The target was an RraA-like protein from Zoopagales: MSVDNSQDLLQFTTCDVADALRVLGQDGFLPDLQLYAPTGPETCVVGPVHTVQMARADDKEAPRTSEDYVDTAPSGSIIVISVPEGVISAVWGGLRSARAKAIGVKAAVIDGRCRDVHESRQIGLPVFARATSCYGAGGFTRVSTIGQPLDIRTVPDQPPVHILPDDLIMADINGVLRLRRAWIDDILDLCRRQSKIDELCMRDLEAGHPIKETFARHRGK

The starting design was a 67-residue minibinder: SSEEELSAELRRFEELRERMRERLREQERIRAASGGGRAEVRKLRDRDRALLDEAFEAYQEVLRLSN

Predicted starting complex, target first:
Amino acid sequence: MSVDNSQDLLQFTTCDVADALRVLGQDGFLPDLQLYAPTGPETCVVGPVHTVQMARADDKEAPRTSEDYVDTAPSGSIIVISVPEGVISAVWGGLRSARAKAIGVKAAVIDGRCRDVHESRQIGLPVFARATSCYGAGGFTRVSTIGQPLDIRTVPDQPPVHILPDDLIMADINGVLRLRRAWIDDILDLCRRQSKIDELCMRDLEAGHPIKETFARHRGK
Amino acid sequence: SSEEELSAELRRFEELRERMRERLREQERIRAASGGGRAEVRKLRDRDRALLDEAFEAYQEVLRLSN
Repeated sequence: MSVDNSQDLLQFTTCDVADALRVLGQDGFLPDLQLYAPTGPETCVVGPVHTVQMARADDKEAPRTSEDYVDTAPSGSIIVISVPEGVISAVWGGLRSARAKAIGVKAAVIDGRCRDVHESRQIGLPVFARATSCYGAGGFTRVSTIGQPLDIRTVPDQPPVHILPDDLIMADINGVLRLRRAWIDDILDLCRRQSKIDELCMRDLEAGHPIKETFARHRGK
Repeated sequence: SSEEELSAELRRFEELRERMRERLREQERIRAASGGGRAEVRKLRDRDRALLDEAFEAYQEVLRLSN
């Protein structure tokens, strides 16, 4: 078991971390995922991925598993689900939120649709998804693989974000980031540096100084 | 001009980011080879500390010139 400082990311927002990724030349933003079940105004989660690939129920070629993907999720993990294009039914609802919460899953991140949003809020499990649906999963989709690499869609004409089983997710109301574990110490270093600069800027701006002056004083040289 | 100055700094930032990408690829390889050994990754970070410093400073200059 390796020990890292990934929970220190909770001192920052996904915006802070995304800015650090820009300095590192790295991608990882999963765009167009909305937080449908916040646990409060400061919802933020960080955890290792538990990857799940769904297939259409009538897909005879995709792999199958007898395992339940929620039951197999490690405590502290974030479940990340890839769903085939064109599926309008949900893959996540209230019962899965109840089970996930009970075993210590921190959130669900769905490249697809969810339902029972009110129940997930009451249970206290954050759910990020593309949209909602009135339809449940039965008869529309089935689980294909668990614990394998995934591709999560971004926007047209841009590559997907590739998620490896050893990756981390960080998510809040601003968005969802995939992070490589090897990056964490660099990310934290950069976030701490930026936080000091931002604190000085905020102090000047609150004192009534203009933006141009403030940024010239504290940013760059 | 301010536009010329910003353009030059953007090119410098991109060059530093490319070197950062290369360093991070090496960090990922070392971590994988050492079974998640943070100590080995830290040695690489310490060796190349100046690169991170320069990339961060270039980023700040881009922000300043872009307002």

The binder laid two helices across a largely helical site. Helix 1 faced target residues Arg22 to Gln26 and Arg180 to Asp186. Helix 2 followed the target from the acidic Asp185, Asp186 and Asp189, past Leu190 and Ile197, to its C-terminal tail. All structures and effects on binding described here came from computer models, and none was measured.

## Trial 1: F56V

F56V, on helix 2, scored far below the starting design. The binder's Phe56 had rested against target Leu190, Arg193, Gln194 and Ile197, whereas valine only grazed the surface. Its short side chain probably could not cover this patch of nonpolar atoms.

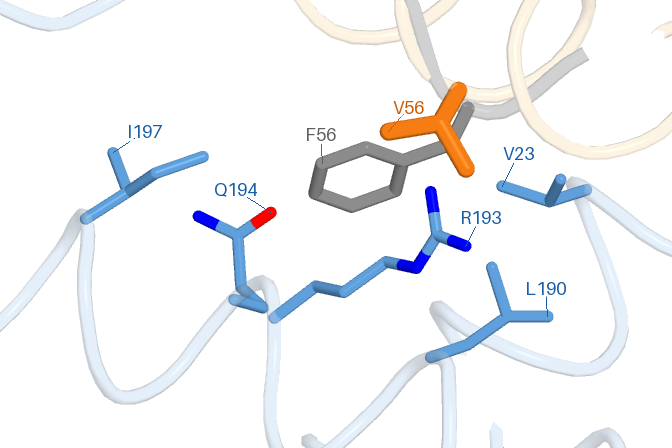
F56V near target Leu190, Arg193 and Ile197, with the old side chain gray, the new one orange and target residues blue. Each close-up shows one of several predicted models, with close polar atoms joined by dashes; the text goes by what most predictions agree on, which may be fewer bonds.

## Trial 2: F13E+R23L

With F13E+R23L, on helix 1, the modelled interaction got weaker. Position 13 traded nonpolar contact with target Val23 for a salt bridge to target Arg22, while position 23 lost its salt bridge to target Asp186. Hydrogen bonds along the helix also disappeared, and the new charge pair apparently could not compensate.

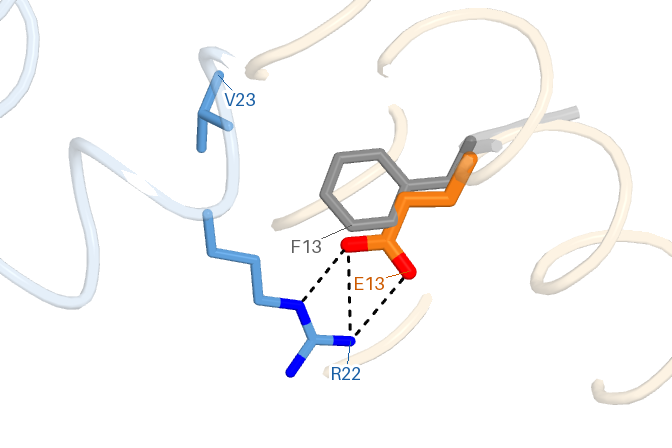
F13E beside target Arg22 and Val23.

## Trial 3: D53E+F56L

D53E+F56L came out far behind in the prediction. The binder's Glu53 preserved the salt bridge to target Arg193, but Leu56, though still against target Leu190 and Arg193, no longer reached Gln194 or Ile197. Given trial 1, losing the ring was the likelier cause, although D53E was not tested alone.

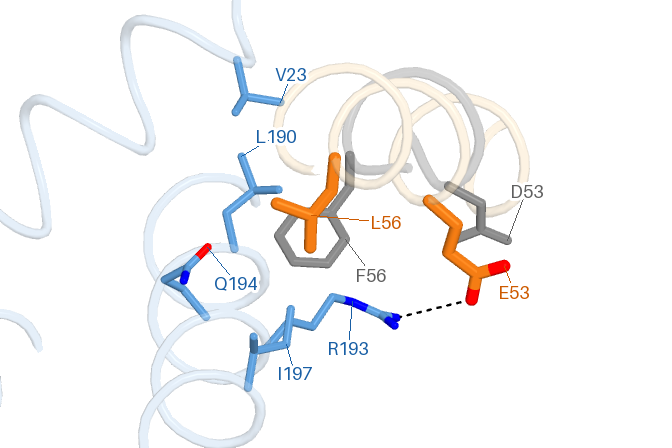
D53E+F56L with target Leu190, Arg193, Gln194 and Ile197.

## Trial 4: L63F

L63F, near the end of helix 2, scored level with the starting design and was not kept. Phenylalanine retained leucine's contact with target Arg219 and also reached Phe215, so touching more of the target did not by itself bring a gain.

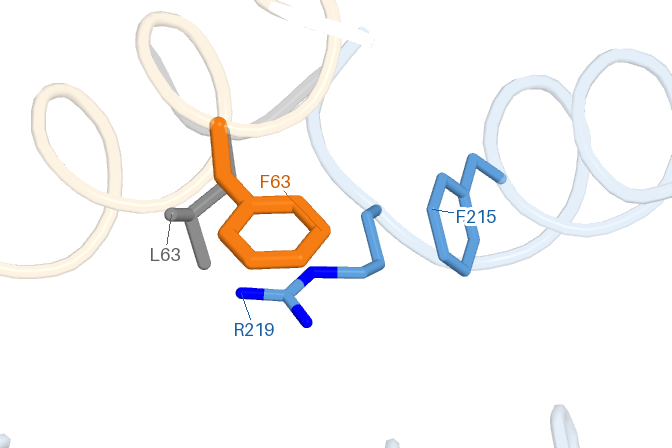
L63F beside target Phe215 and Arg219.

## Trial 5: L24M

L24M, on helix 1, was predicted to improve binding and entered the working design. Methionine kept leucine's contacts with the target's Leu24, Gln26 and Trp183 and extended to Asp186. That last contact did not persist in later models, so the benefit may have come from a flexible, unbranched chain fitting the same space better.

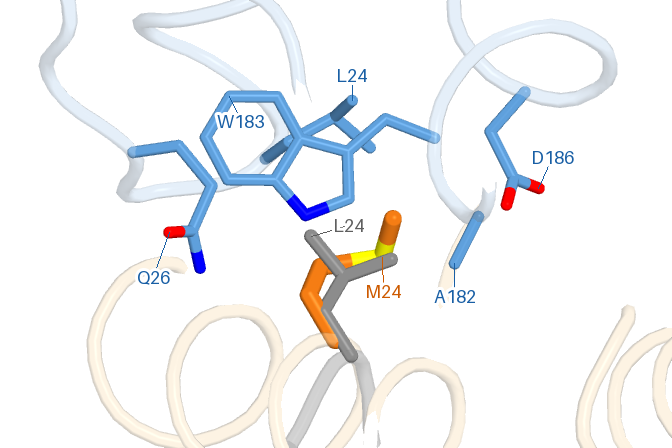
L24M among target Leu24, Gln26, Trp183 and Asp186.

## Trial 6: Y59F

Y59F, on helix 2, left the prediction essentially unchanged and was set aside. The ring stayed on target Val23 and also touched Asp19, suggesting that tyrosine's hydroxyl contributed little.

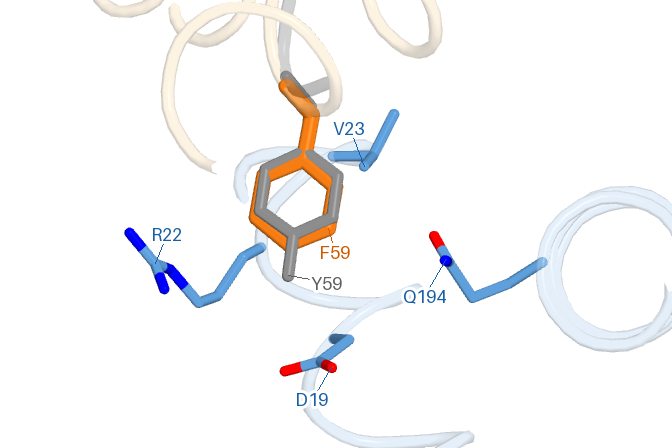
Y59F near target Asp19 and Val23.

## Trial 7: E28Q+F56R

E28Q+F56R scored far below the working design. The binder could not be placed reliably, so its new contacts were unknown. Its Glu28 had formed a salt bridge with target Arg180 and a hydrogen bond with Trp183. Losing that charge may have hurt, as may replacing the Phe56 ring with a positive group beside target Arg193.

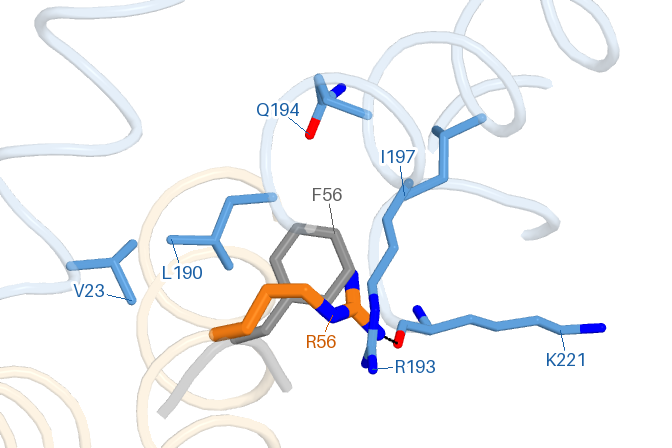
F56R with target Leu190, Arg193 and Ile197.

## Trial 8: R17H

R17H, on helix 1, weakened the modelled interaction. Like arginine, histidine hydrogen-bonded to the backbone of target Arg22, and it also touched Gly25. The binder's Met24 lost touch with target Asp186, but the contacts did not clearly explain the decline.

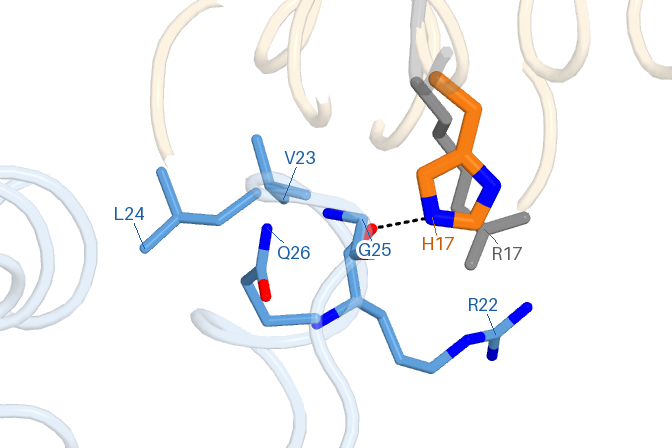
R17H beside target Arg22 and Gly25.

## Trial 9: R17Q+R31Y

R17Q+R31Y came out ahead in the prediction, and both mutations joined L24M in the working design. The binder's Gln17 kept the hydrogen bond to the backbone of target Arg22 and touched Gly25. Further along helix 1, Tyr31 lay against target Arg181 and Ala182, as arginine had. It gave up a salt bridge to target Asp166 but removed a positive charge next to Arg181. Relieving that repulsion may have helped, though neither mutation could be credited alone.

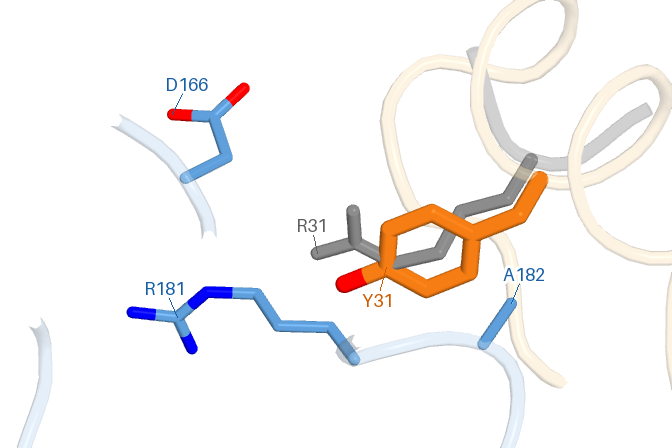
R31Y with target Asp166, Arg181 and Ala182.

## Trial 10: Q60N+E61R

Q60N+E61R, late in helix 2, scored about the same as the working design and was dropped. Position 60 still hydrogen-bonded to target Gln194, while shifting from Ile197 to Arg219. Position 61 bonded to the backbone of target Lys221 with either side chain, hinting that its charge mattered little.

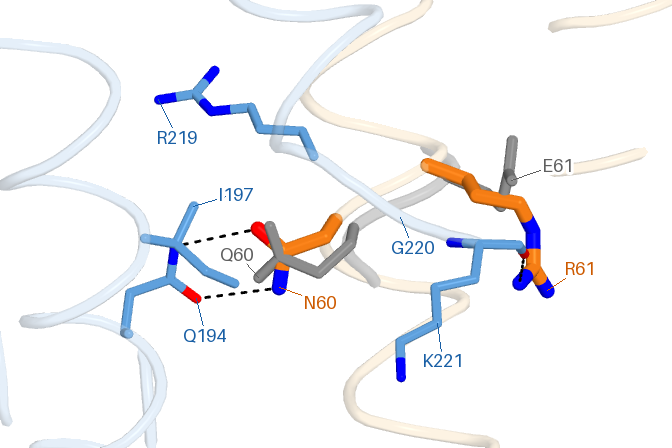
Q60N+E61R near target Gln194, Arg219 and Lys221.

## Trial 11: Q27H+Q60N

Q27H+Q60N made no clear difference to predicted binding and was not adopted. The binder's Gln27 had hydrogen-bonded to target Asp186 and the Ala182 backbone, which histidine merely brushed. Asn60 held on to target Gln194 but left Ile197. The contacts did not explain why these losses were tolerated.

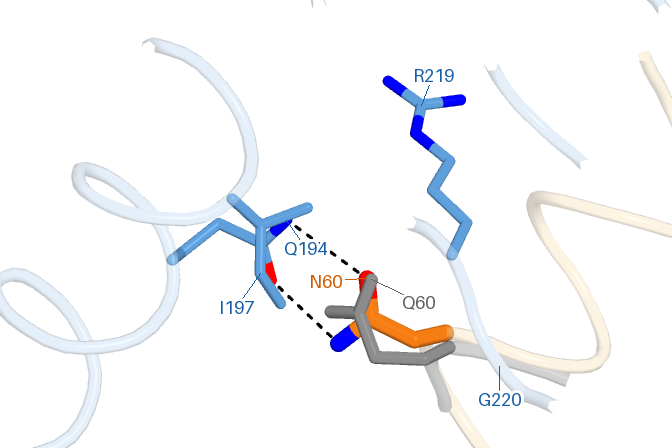
Q60N, from Q27H+Q60N, with target Gln194 and Ile197.

## Trial 12: E57Q+E61N

After E57Q+E61N, the modelled interaction was about as strong as before, and the working design stood. The binder's position 57, previously without a steady partner, met target Gly220, while position 61 lost its hydrogen bond to the backbone of target Lys221. Chain ends are often mobile, which may make such contacts worth little.

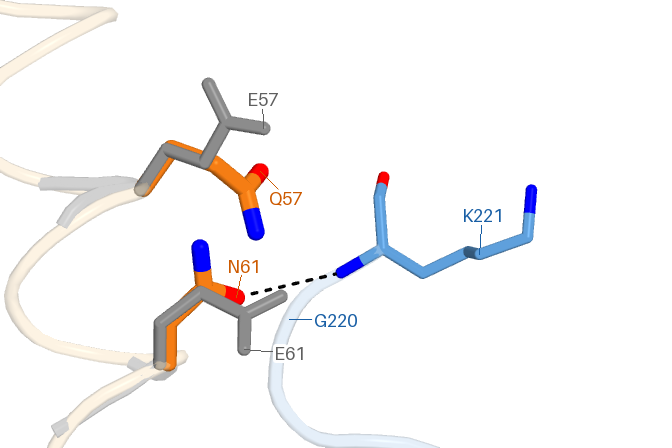
E57Q+E61N beside target Gly220 and Lys221.

## Trial 13: Q60N

Q60N alone also scored on a par with the working design and was left out. The shorter amide kept the hydrogen bond to target Gln194 and lost contact with Ile197. As in trials 10 and 11, glutamine's extra length seemed dispensable.

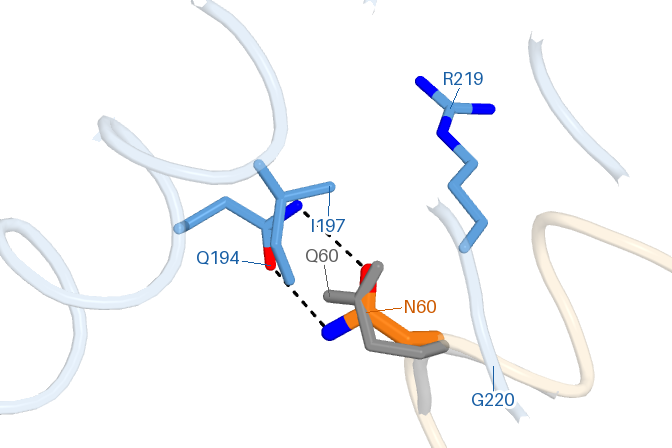
Q60N near target Gln194 and Ile197.

## Trial 14: M20F+Y31R

M20F+Y31R was predicted to impair binding severely. The binder's Phe20 touched target Leu24, as methionine had. Restoring Arg31 brought back both the salt bridge to target Asp166 and the like charge beside Arg181. That repulsion, a poor fit of the rigid ring at position 20, or both could have been responsible.

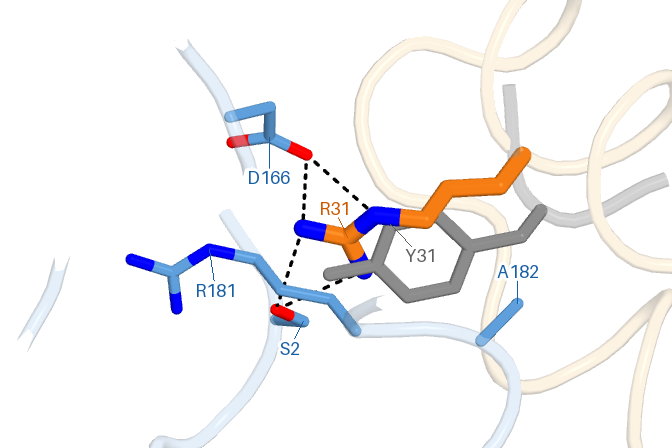
Y31R with target Asp166, Arg181 and Ala182.

## Trial 15: M24Y+R49Q

M24Y+R49Q fell far behind in the prediction. The binder's Tyr24 gained a hydrogen bond to target Asp186 but left Gln26. Its neighbours Gln27 and Glu28 lost their hydrogen bonds to target Asp186 and Trp183, perhaps through crowding by the ring. On helix 2, Gln49 gave up arginine's salt bridge to target Asp189, so either mutation could have been costly.

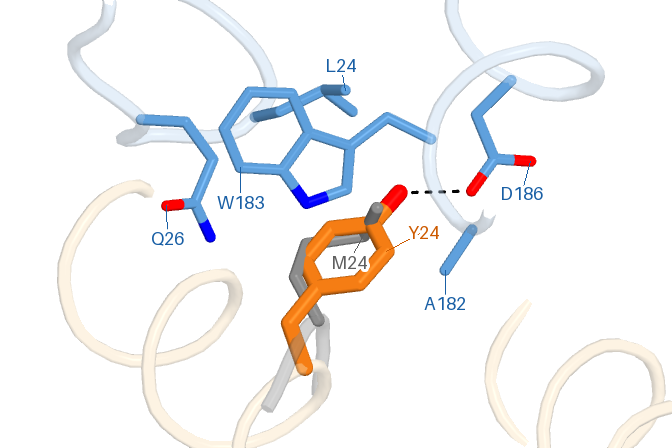
M24Y among target Leu24, Gln26, Trp183 and Asp186.

## Trial 16: E28W

E28W, on helix 1, scored below the working design. Glutamate had lain against target Arg180 and hydrogen-bonded to Trp183, whereas tryptophan touched target Leu164 instead. An acidic hydrogen-bond acceptor probably suited the neighbouring positive charge and indole NH better than a bulky ring did.

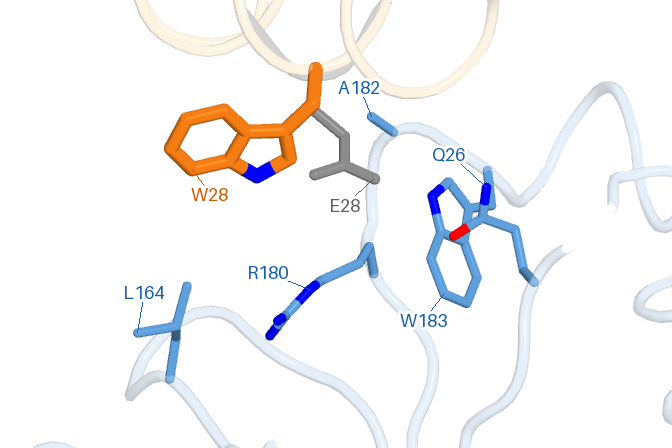
E28W with target Leu164, Arg180 and Trp183.

## Trial 17: S7E

S7E had no appreciable effect on predicted binding and was not retained. This position lay early in helix 1, where neither serine nor glutamate made lasting contact with the target.

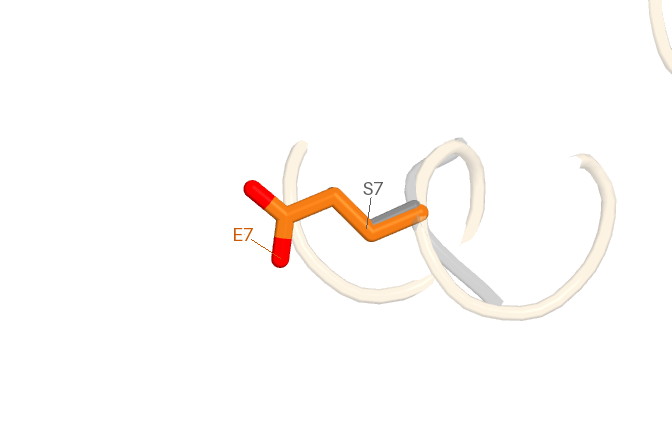
S7E, with no target residue near enough to be drawn.

## Trial 18: Y31N+R45K

Y31N+R45K made the modelled interaction much weaker. The binder's Asn31 lost tyrosine's contacts with target Arg181 and Ala182, and Lys45 lost arginine's salt bridges to target Asp186 and Asp189. The binder's Arg38 also parted from target Asp185. Lysine keeps the charge but lacks arginine's broad guanidinium group, which may be needed to span these acids, although the two mutations were not tested separately.

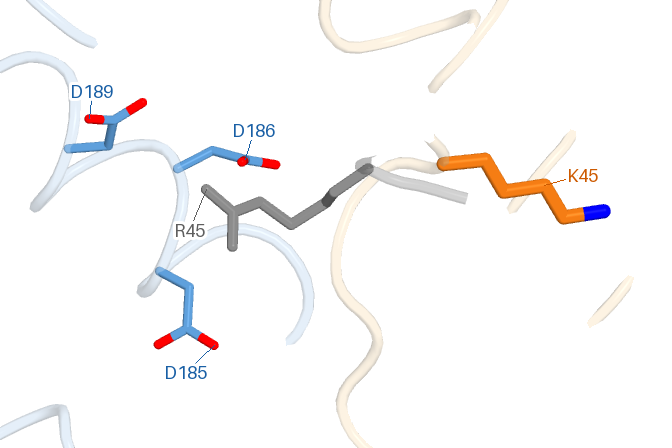
R45K facing target Asp185, Asp186 and Asp189.

## The final design and what the target favors

The best design overall carried L24M+R17Q+R31Y: SSEEELSAELRRFEELQERMRERMREQERIYAASGGGRAEVRKLRDRDRALLDEAFEAYQEVLRLSN

It scored above the starting design, and its interface was predicted with confidence.

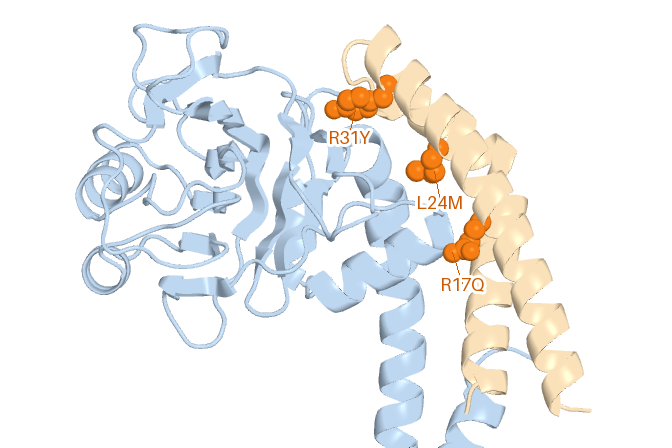
The final complex, with the target pale blue, the binder pale orange and the mutated side chains Gln17, Met24 and Tyr31 as orange spheres.

On helix 2, the predictions favored a large aromatic side chain, Phe56, over target Leu190, Arg193 and Ile197. Every design with a smaller or charged residue there fell far behind. They also favored keeping the binder's Arg45 and Arg49 opposite the target's acidic stretch, though that evidence came from paired mutations.

On helix 1, they favored flexible, nonpolar Met24 against target Leu24, Gln26 and Trp183, and acidic Glu28 beside target Arg180 and Trp183. Neutral, hydrogen-bonding Gln17 and aromatic Tyr31 were favored as a pair, as was keeping Phe13 and Arg23. Substitutions to avoid were histidine at position 17 and tryptophan at 28, and less certainly rings at 20 or 24 and arginine or asparagine at 31.

The mutations tried at binder positions 7, 27, 57, 59, 60, 61 and 63 changed little. Predicted binding appeared to depend more on fit and charge around target Trp183 and Leu190 than on added contacts with the target's tail.